Scientist: A glutamate on a helix of our target, the transcriptional regulatory protein rosAr from Pseudomonadota, sits ringed by side chains of a nanobody binder.

The target sequence is: MIDRTESDYEMISLTADIVSAYVSNNPLPAAGLPDLIASVHSSLSGIGHPVSAEQPKQDPAVNPKRSVFPDHLICLEDGKKFKSLKRHLATYHGLTPDEYRVKWGLKADYPMVAPNYAAQRSALAKASGLGRKPSTKPVKKASKKSR

The starting nanobody is: EVQLVESGGGVVQPGGSLRLSCAASGFTVGLSNMYWYRQAAGIERELIASIKPNDIPLYVKSVKGRFTISRDNSENTMYLQMNSLRAEDTGLYYCAKATLLEFPSDDDDDGFRIYWGQGTLVTVSS

Structure prediction before any mutation:
Amino acid sequence: MIDRTESDYEMISLTADIVSAYVSNNPLPAAGLPDLIASVHSSLSGIGHPVSAEQPKQDPAVNPKRSVFPDHLICLEDGKKFKSLKRHLATYHGLTPDEYRVKWGLKADYPMVAPNYAAQRSALAKASGLGRKPSTKPVKKASKKSR
Amino acid sequence: EVQLVESGGGVVQPGGSLRLSCAASGFTVGLSNMYWYRQAAGIERELIASIKPNDIPLYVKSVKGRFTISRDNSENTMYLQMNSLRAEDTGLYYCAKATLLEFPSDDDDDGFRIYWGQGTLVTVSS
């Protein structure tokens, strides 16, 4: 360790800049922020700490064929139950639905929302956009006709 | 403003090679989750490769061993090296970036917002 006082402030500033840039495009729960700060600081300092790009082999938390139920899905990353996987995968595992399907060898139609929950949500979302955009432009200026 | 511009598509014979480029602006490729998708006629866009900030790649089985995703952070550009091309690789190739939504609106019910390039056409024919 050399002169840490000035180098430490420079390192802290660089770490803050990198972390700020990262979270601008890659949201992170507040609880994960200290770990990100430490990781970036360590990487900047880490001449003596080789970074492994090794991807660990990972078994699914449950049998993929037994991960879809009427009321919930089981996340293959951690075994937790969800009605909808998209936010969980994005927030806690950094995976898009397509990545998740490719990672675990799932079919392209593997659901991200439990079937019973999808029926409820599909009714609401179809009114706003699930069936592609509306076939006509919204009539934004038109009042409802008197009836 | 996020922009993604693909280039390098073209016509190539079976067994040939192409290198696609995705020049990015408005964000840092090296700090982002980056993706290549392709779309053959009459089917939906499919993920074929991804790379994350830690440089760990993911590939769909049909391209694994033939395609290599990479990036050059100094040029803020992502690449797809495509070797041993086959007729079924014909399609429109898109680069994409995913941005995590902290508080998605009711209109954005996904965990990510996806930004797409315009695509570059790859045709594999003899």
């Amino acid at each position: 360790m050399i002169d840490r006082t000035e180098s430490d402030y420079e390192m802290i500033s660089l770490t803050a800049d990198i972390v700020s840039a990262y979270v601008s495009n890659n949201p992170l729960p507040a609880a994960g922020l200290p770990d990100l700060i430490a990781s970036v600081h360590s990487s900047l300092s880490g001449i003596g700490h080789p970074v492994s790009a090794e991807q660990p082999k990972q078994d699914p938390a449950v049998n993929p064929k037994r991960s879809v139920f009427p009321d919930h899905l089981i996340c293959l990353e951690d075994g937790k139950k969800f009605k909808s996987l998209k936010r969980h995968l994005a927030t806690y595992h950094g995976l898009t639905p397509d990545e998740y399907r490719v990672k675990w060898g799932l079919k392209a139609d593997y659901p991200m929302v439990a079937p019973n929950y999808a029926a409820q949500r599909s009714a609401l979302a179809k009114a706003s956009g699930l069936g592609r955009k509306p076939s006509t432009k919204p009539v934004k200026k038109a009042s409802k006709k008197s009836r | 403003e996020v922009q993604l511009v693909e280039s390098g598509g073209g016509v190539v014979q079976p067994g040939g090679s192409l290198r696609l480029s995705c020049a990015a602006s408005g964000f840092t490729v090296g700090l982002s989750n980056m993706y290549w998708y392709r779309q053959a006629a009459g089917i939906e866009r499919e993920l074929i490769a991804s790379i994350k900030p830690n440089d760990i790649p993911l590939y769909v089985k049909s391209v694994k061993g033939r395609f290599t995703i990479s990036r050059d952070n100094s040029e803020n550009t992502m690449y797809l090296q495509m070797n041993s091309l086959r007729a079924e690789d014909t399609g429109l190739y898109y680069c994409a970036k995913a941005t995590l939504l902290e508080f998605p609106s009711d209109d954005d019910d996904d965990g990510f917002r996806i930004y797409w390039g315009q695509g570059t056409l790859v045709t594999v024919s003899s």

What surrounds that glutamate?

Colleague: It is the target's Glu99, numbering each chain sequentially rather than by an antibody scheme. The binder's Tyr35 and Ser50 hydrogen-bond to it, Lys52 forms a salt bridge with it, and Leu47 and Leu58 lie against it. All structures here are computed, and every effect on binding is judged from those models, not measured.

Scientist: Each round is compared with the parent, the best design so far. In CDR2, Lys52 also hydrogen-bonds to the backbone of target Gly94. Is the binder worse with phenylalanine in place of Lys52?

Colleague: Yes, it is predicted to bind far worse, and no reliable pose emerges. A phenyl ring has neither a charge nor a hydrogen-bond donor, so it probably forfeits both interactions.

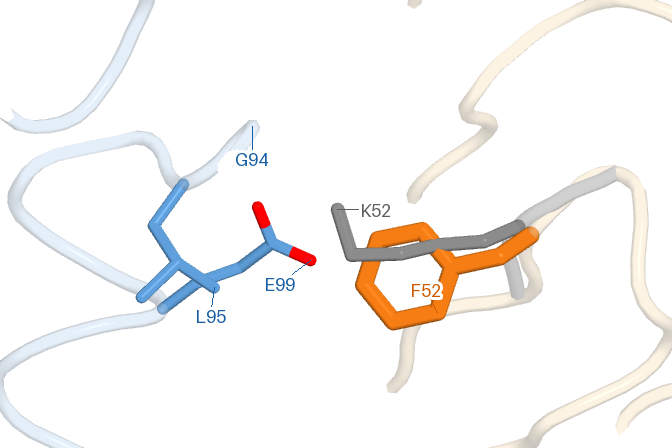
Phenylalanine in place of Lys52, with the old side chain gray, the new one orange, and target Gly94, Leu95 and Glu99 blue. Dashes in these pictures mark polar contacts in a single prediction; the discussion ignores those that don't recur across predictions.

Scientist: Does asparagine in place of Lys52, facing the same partners, improve binding, or is it a liability?

Colleague: It's a predicted liability, and the binder's placement is again uncertain. Asparagine can donate hydrogen bonds but is short and neutral, which suggests that this position needs lysine's reach, its charge, or both.

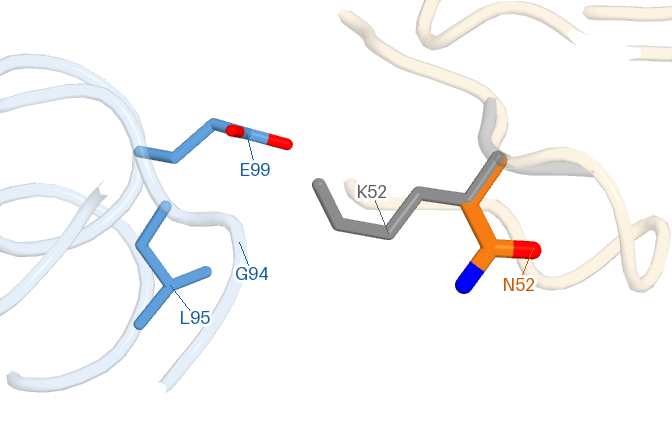
Asparagine in place of Lys52, with target Gly94, Leu95 and Glu99.

Scientist: Leu58 in CDR2 rests against target Glu99, Val102 and Lys103. Could tyrosine in place of Leu58 boost affinity?

Colleague: No, it is expected to reduce binding sharply. There is no trustworthy pose to inspect, but a long, rigid ring may not fit where leucine nestles against the helix.

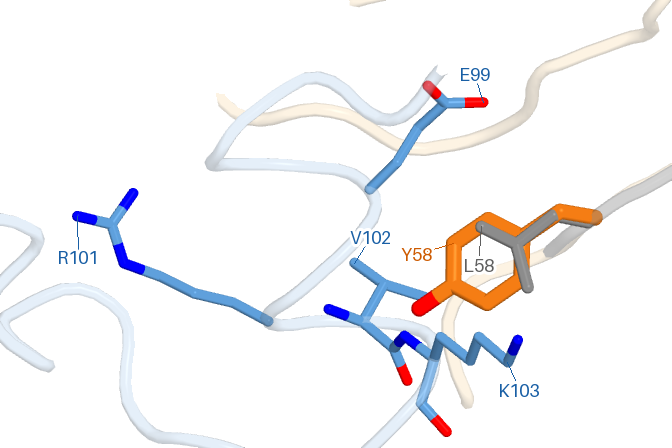
Tyrosine in place of Leu58, with target Glu99, Arg101, Val102 and Lys103.

Scientist: Leu31 in CDR1 has no lasting contact with the target. What would you expect from methionine in place of Leu31?

Colleague: Probably nothing, as predicted binding is about the same. The binder shifts, but methionine finds no steady partner either. The starting design remains the parent.

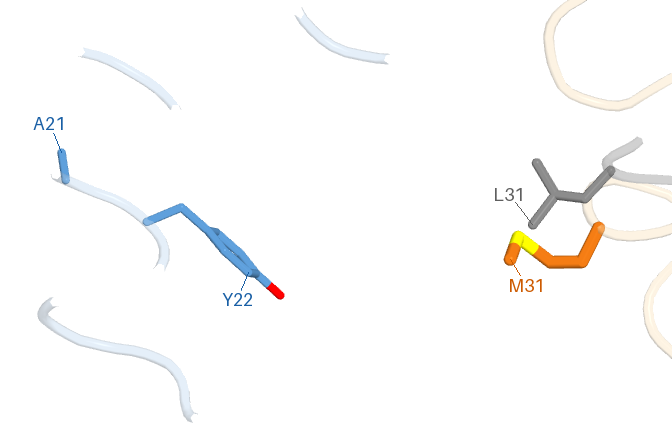
Methionine in place of Leu31, with target Ala21 and Tyr22.

Scientist: The next round puts glycine in place of Asp55 in CDR2 and tryptophan in place of Ile114 in CDR3. Neither old residue touches the target consistently. Is binding gained or reduced?

Colleague: Gained, in the prediction, and both mutations carry forward. The pose moves and Trp114 lies against target Thr96, while Gly55 makes no steady contact. The broad indole may reach a surface that isoleucine cannot, and glycine may free the loop, but their effects can't be separated.

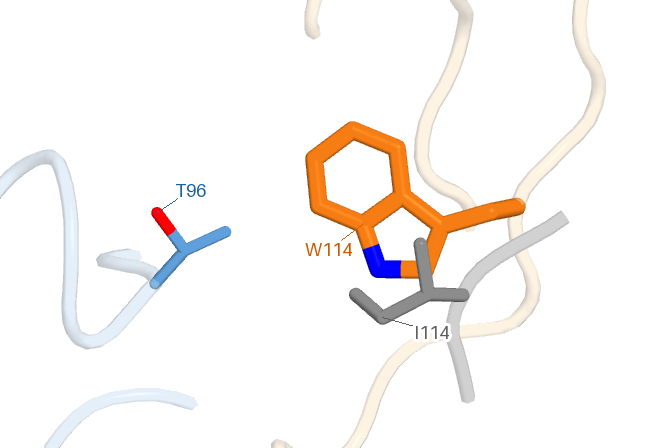
Tryptophan in place of Ile114, with target Thr96.

Scientist: Now take histidine in place of Ile56, a CDR2 residue that leans on target Gln55, with serine in place of Trp114, which covers target Thr96. Is this a worse binder than the parent?

Colleague: Yes, its modelled binding is worse. The pose changes, and neither new residue keeps a stable contact. Losing nonpolar packing is a plausible cause, at either position or both.

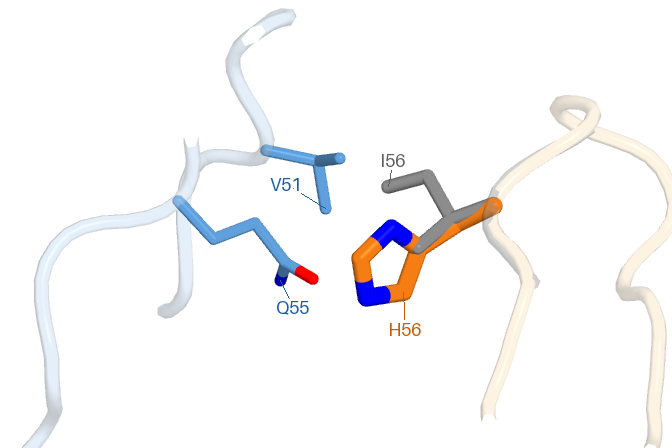
Histidine in place of Ile56, with target Val51 and Gln55.

Scientist: Lys52 still engages target Gly94 and Glu99, and Leu100 in CDR3 touches target Ala90. Does threonine in place of Lys52, with methionine in place of Leu100, help or hurt?

Colleague: It is predicted to hurt badly, leaving no dependable pose. A lost salt bridge would fit the other replacements of Lys52, although methionine may share the blame.

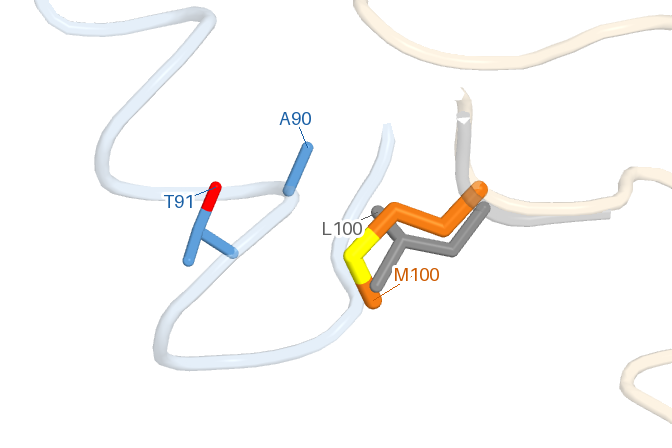
Methionine in place of Leu100, with target Ala90 and Thr91.

Scientist: Pro57 in CDR2 only grazes Ala53 and Gln55 in a target loop. Could tyrosine in place of Pro57 boost affinity?

Colleague: Yes, it boosts predicted binding and joins the parent. In a shifted pose, Tyr57 lies along target Ser52, Ala53 and Glu54. It makes backbone-to-backbone hydrogen bonds with target Ala53 and Gln55, and also bonds to the backbone of Glu54. The binder's Gly55 now pairs its backbone with target Ala53, and Ile56 rests on that alanine, while binder Val60 leaves target Val102. Proline has no backbone NH and restricts the chain, so replacing it probably lets the two segments pair like strands, with the ring adding surface.

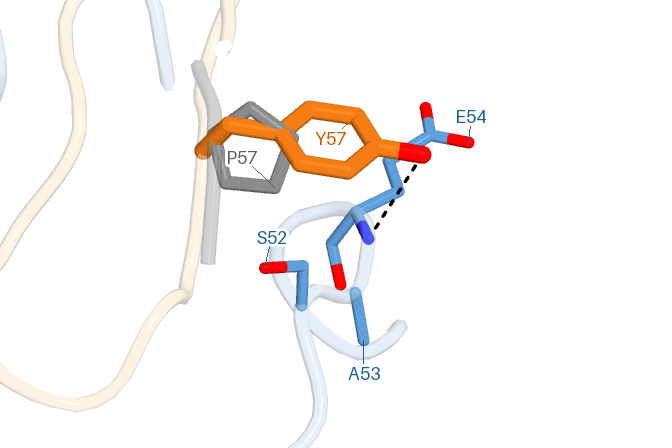
Tyrosine in place of Pro57, with target Ser52, Ala53 and Glu54.

Scientist: With Gly55 bonded to target Ala53 and Leu100 against target Ala90, what would you expect from leucine in place of Gly55 plus tyrosine in place of Leu100?

Colleague: Probably no real change in predicted binding, so the parent stays. Leu55 keeps the backbone bond and meets target Val51 and Ser52. Tyr100 touches target Pro29, Ala90 and Thr91, hydrogen-bonding to the threonine. As the pose adjusts, binder Leu31, Leu47 and Pro53 reach target Tyr22, Val102 and Ser39 respectively, while binder Ser50 loses its packing against target Glu99. The contacts don't explain why these additions bring no gain.

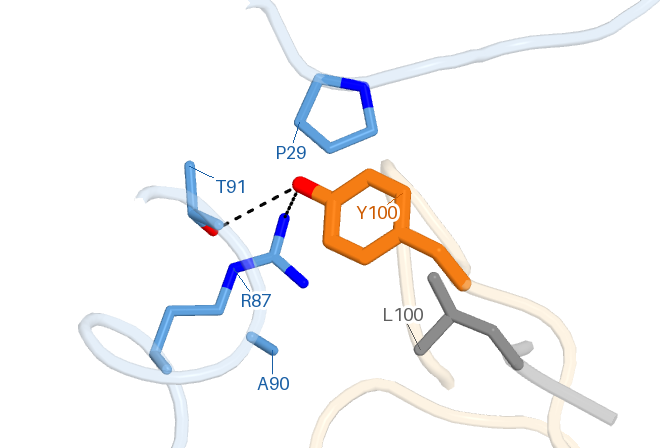
Tyrosine in place of Leu100, with target Pro29, Arg87, Ala90 and Thr91.

Scientist: Tyr59 in CDR2 just brushes target Val102. Is binding gained or reduced with methionine in place of Tyr59?

Colleague: Gained, by prediction, and this becomes the parent. Met59 also just brushes that valine, the pose moves, and binder Tyr57 loses its bond to the backbone of target Glu54. Those contacts don't account for the gain, though a flexible side chain might help the binder settle.

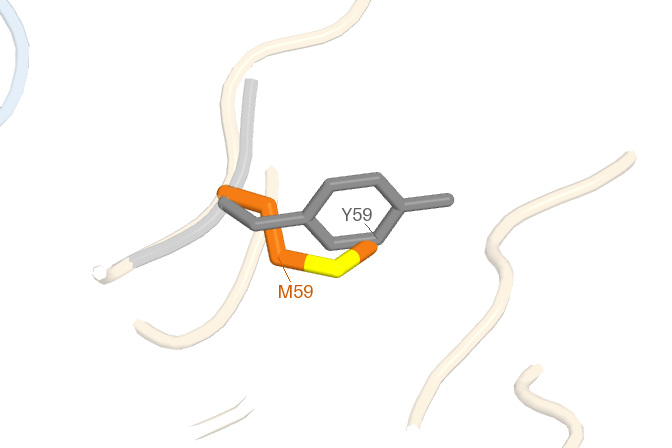
Methionine in place of Tyr59, with no target residue near enough to draw.

Scientist: Gly55 still pairs with target Ala53. Is the binder worse with leucine in place of Gly55 on its own?

Colleague: No, it is predicted to bind about the same. Leu55 keeps that bond and touches target Val51, and a shift lets the backbone of binder Ile69 bond to target Ser52. Extra nonpolar surface here seems to add little.

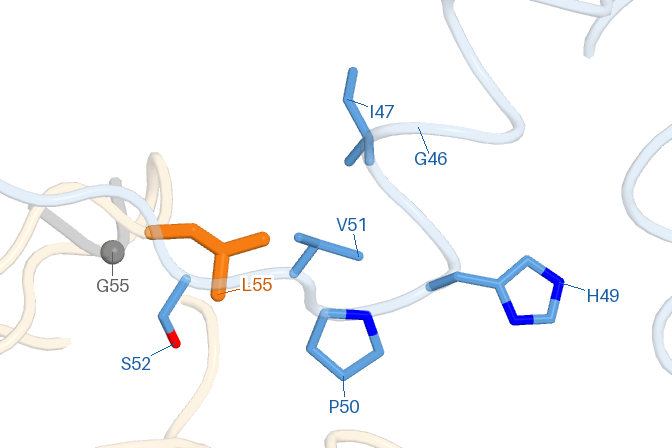
Leucine in place of Gly55, with target residues including Pro50, Val51 and Ser52.

Scientist: Pro53 in CDR2 has no regular partner on the target. Does tryptophan in place of Pro53 improve binding, or is it a liability?

Colleague: Neither, it's computed to be neutral. The pose changes, yet even this large ring finds no lasting contact, which probably explains the indifference.

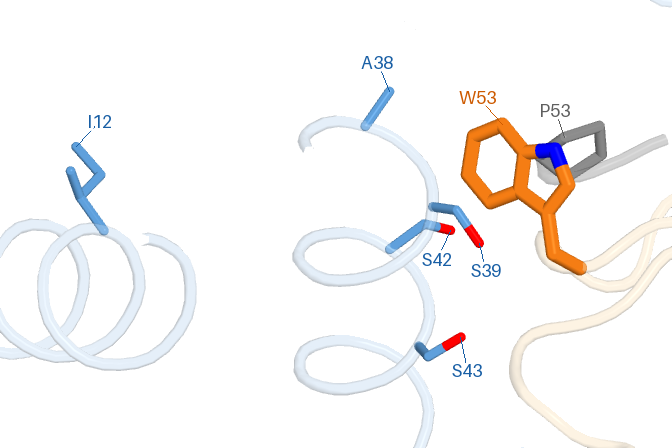
Tryptophan in place of Pro53, with target Ile12, Ala38, Ser39, Ser42 and Ser43.

Scientist: Could serine in place of Gly55, the backbone partner of target Ala53, boost affinity?

Colleague: No, predicted binding stays level. The binder moves but the bond survives, as it does with leucine. This position apparently works through its main chain, which all three residues can supply.

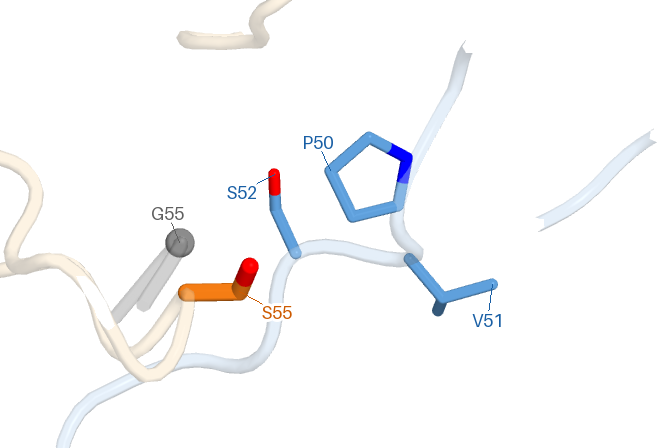
Serine in place of Gly55, with target Pro50, Val51 and Ser52.

Scientist: Ile56 sits against target Ala53 and Gln55, and Tyr57 runs along the target loop from Ser52 to Gln55. What would aspartate in place of Ile56 and threonine in place of Tyr57 do to binding?

Colleague: Probably weaken it, the prediction says. In the altered pose Asp56 touches and hydrogen-bonds to target Gln55, but Thr57 hardly reaches that residue, and the backbone pairing at binder positions 55 and 57 is gone. Binder Leu58 also leaves target Gln55, and binder Lys64 loses a salt bridge to target Glu54. Threonine has a backbone NH, so that alone seems insufficient. Larger, less polar side chains may hold the segments together, though neither mutation is isolated here.

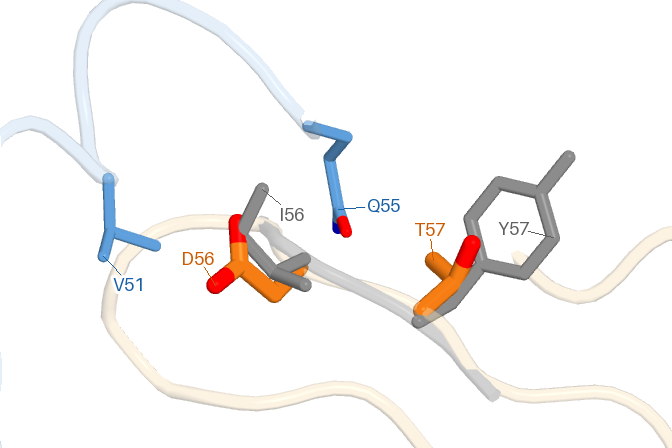
Aspartate in place of Ile56 and threonine in place of Tyr57, with target Val51 and Gln55.

Scientist: Asp107 in CDR3 makes only glancing contact with target Ser135. Is binding gained or reduced with threonine in place of Asp107?

Colleague: Neither, modelled binding is essentially unchanged. The pose shifts and Thr107 has no steady partner, so the original touch probably contributes little.

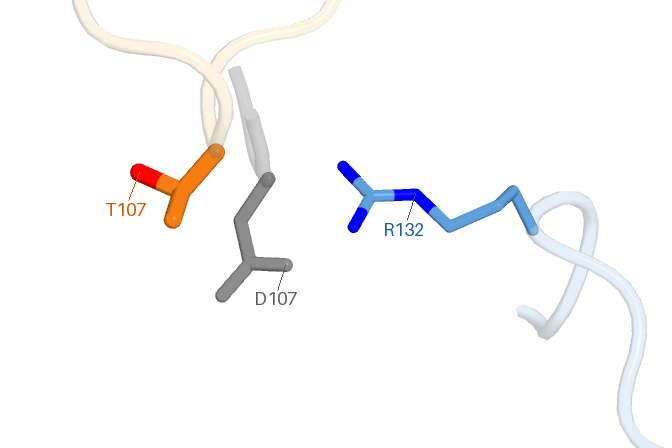
Threonine in place of Asp107, with target Arg132.

Scientist: Thr28 in CDR1 lacks a stable contact, and Asn54 in CDR2 skims target Val51. Is the binder worse with methionine in place of Thr28 and lysine in place of Asn54?

Colleague: No, it is expected to bind about the same. Met28 finds no partner and Lys54 still only skims the valine, while binder Ile56 slips off target Ala53 as the pose moves. Both mutated positions appear peripheral, and the parent stays.

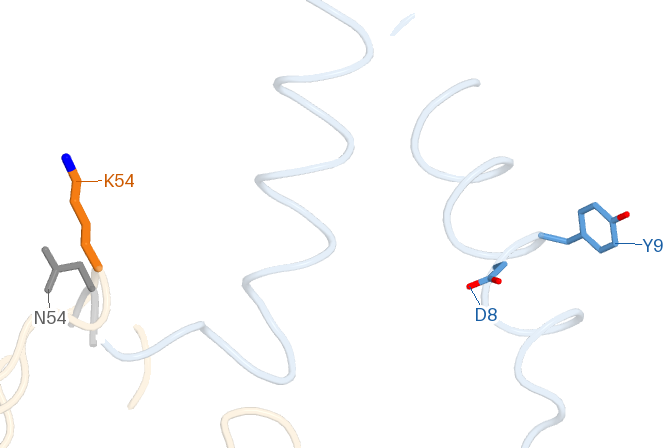
Lysine in place of Asn54, with target Asp8 and Tyr9.

Scientist: Which design comes out best overall?

Colleague: The one with glycine in place of Asp55, tyrosine in place of Pro57, methionine in place of Tyr59 and tryptophan in place of Ile114. It is predicted to bind far better than the starting design, with moderate confidence in the modelled interface.

Its sequence is: EVQLVESGGGVVQPGGSLRLSCAASGFTVGLSNMYWYRQAAGIERELIASIKPNGIYLMVKSVKGRFTISRDNSENTMYLQMNSLRAEDTGLYYCAKATLLEFPSDDDDDGFRWYWGQGTLVTVSS

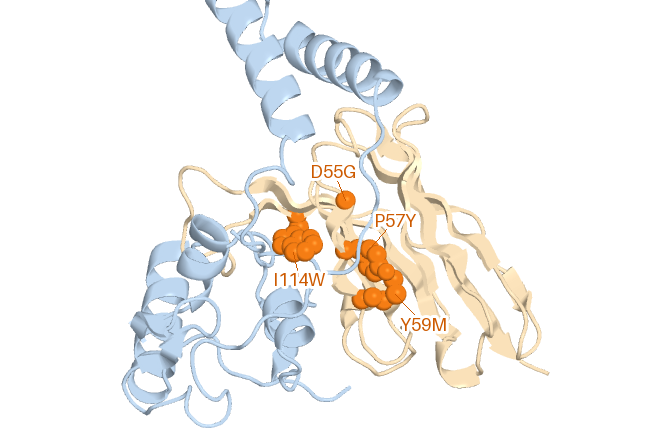
The final complex, with the target pale blue, the binder pale orange, and side chains that differ from the start as orange spheres.

Scientist: So what does this target want from a binder?

Colleague: The predictions favor a long, positive lysine at binder position 52, reaching target Glu99 and Gly94, and a compact leucine at 58. Alongside them, binder Tyr35 and Ser50 bond to target Glu99 and Tyr37 to target Asp98, with Leu47 against both, though no round varies these. In CDR3, large nonpolar side chains at Leu100, Phe112 and Trp114 cover target Ala90, Leu95 and Thr96.

They also favor a CDR2 backbone that pairs with the target loop from Ser52 to Gln55, supported by a hydrophobic Ile56 and an aromatic Tyr57. Binder position 55 accepts glycine, serine or leucine, and methionine is preferred to tyrosine at 59 for no clear reason. On these predictions, avoid neutral replacements at 52, tyrosine at 58, proline at 57, and making 56 polar while shrinking 57 or 114. Expect little from added bulk at the edges of the interface.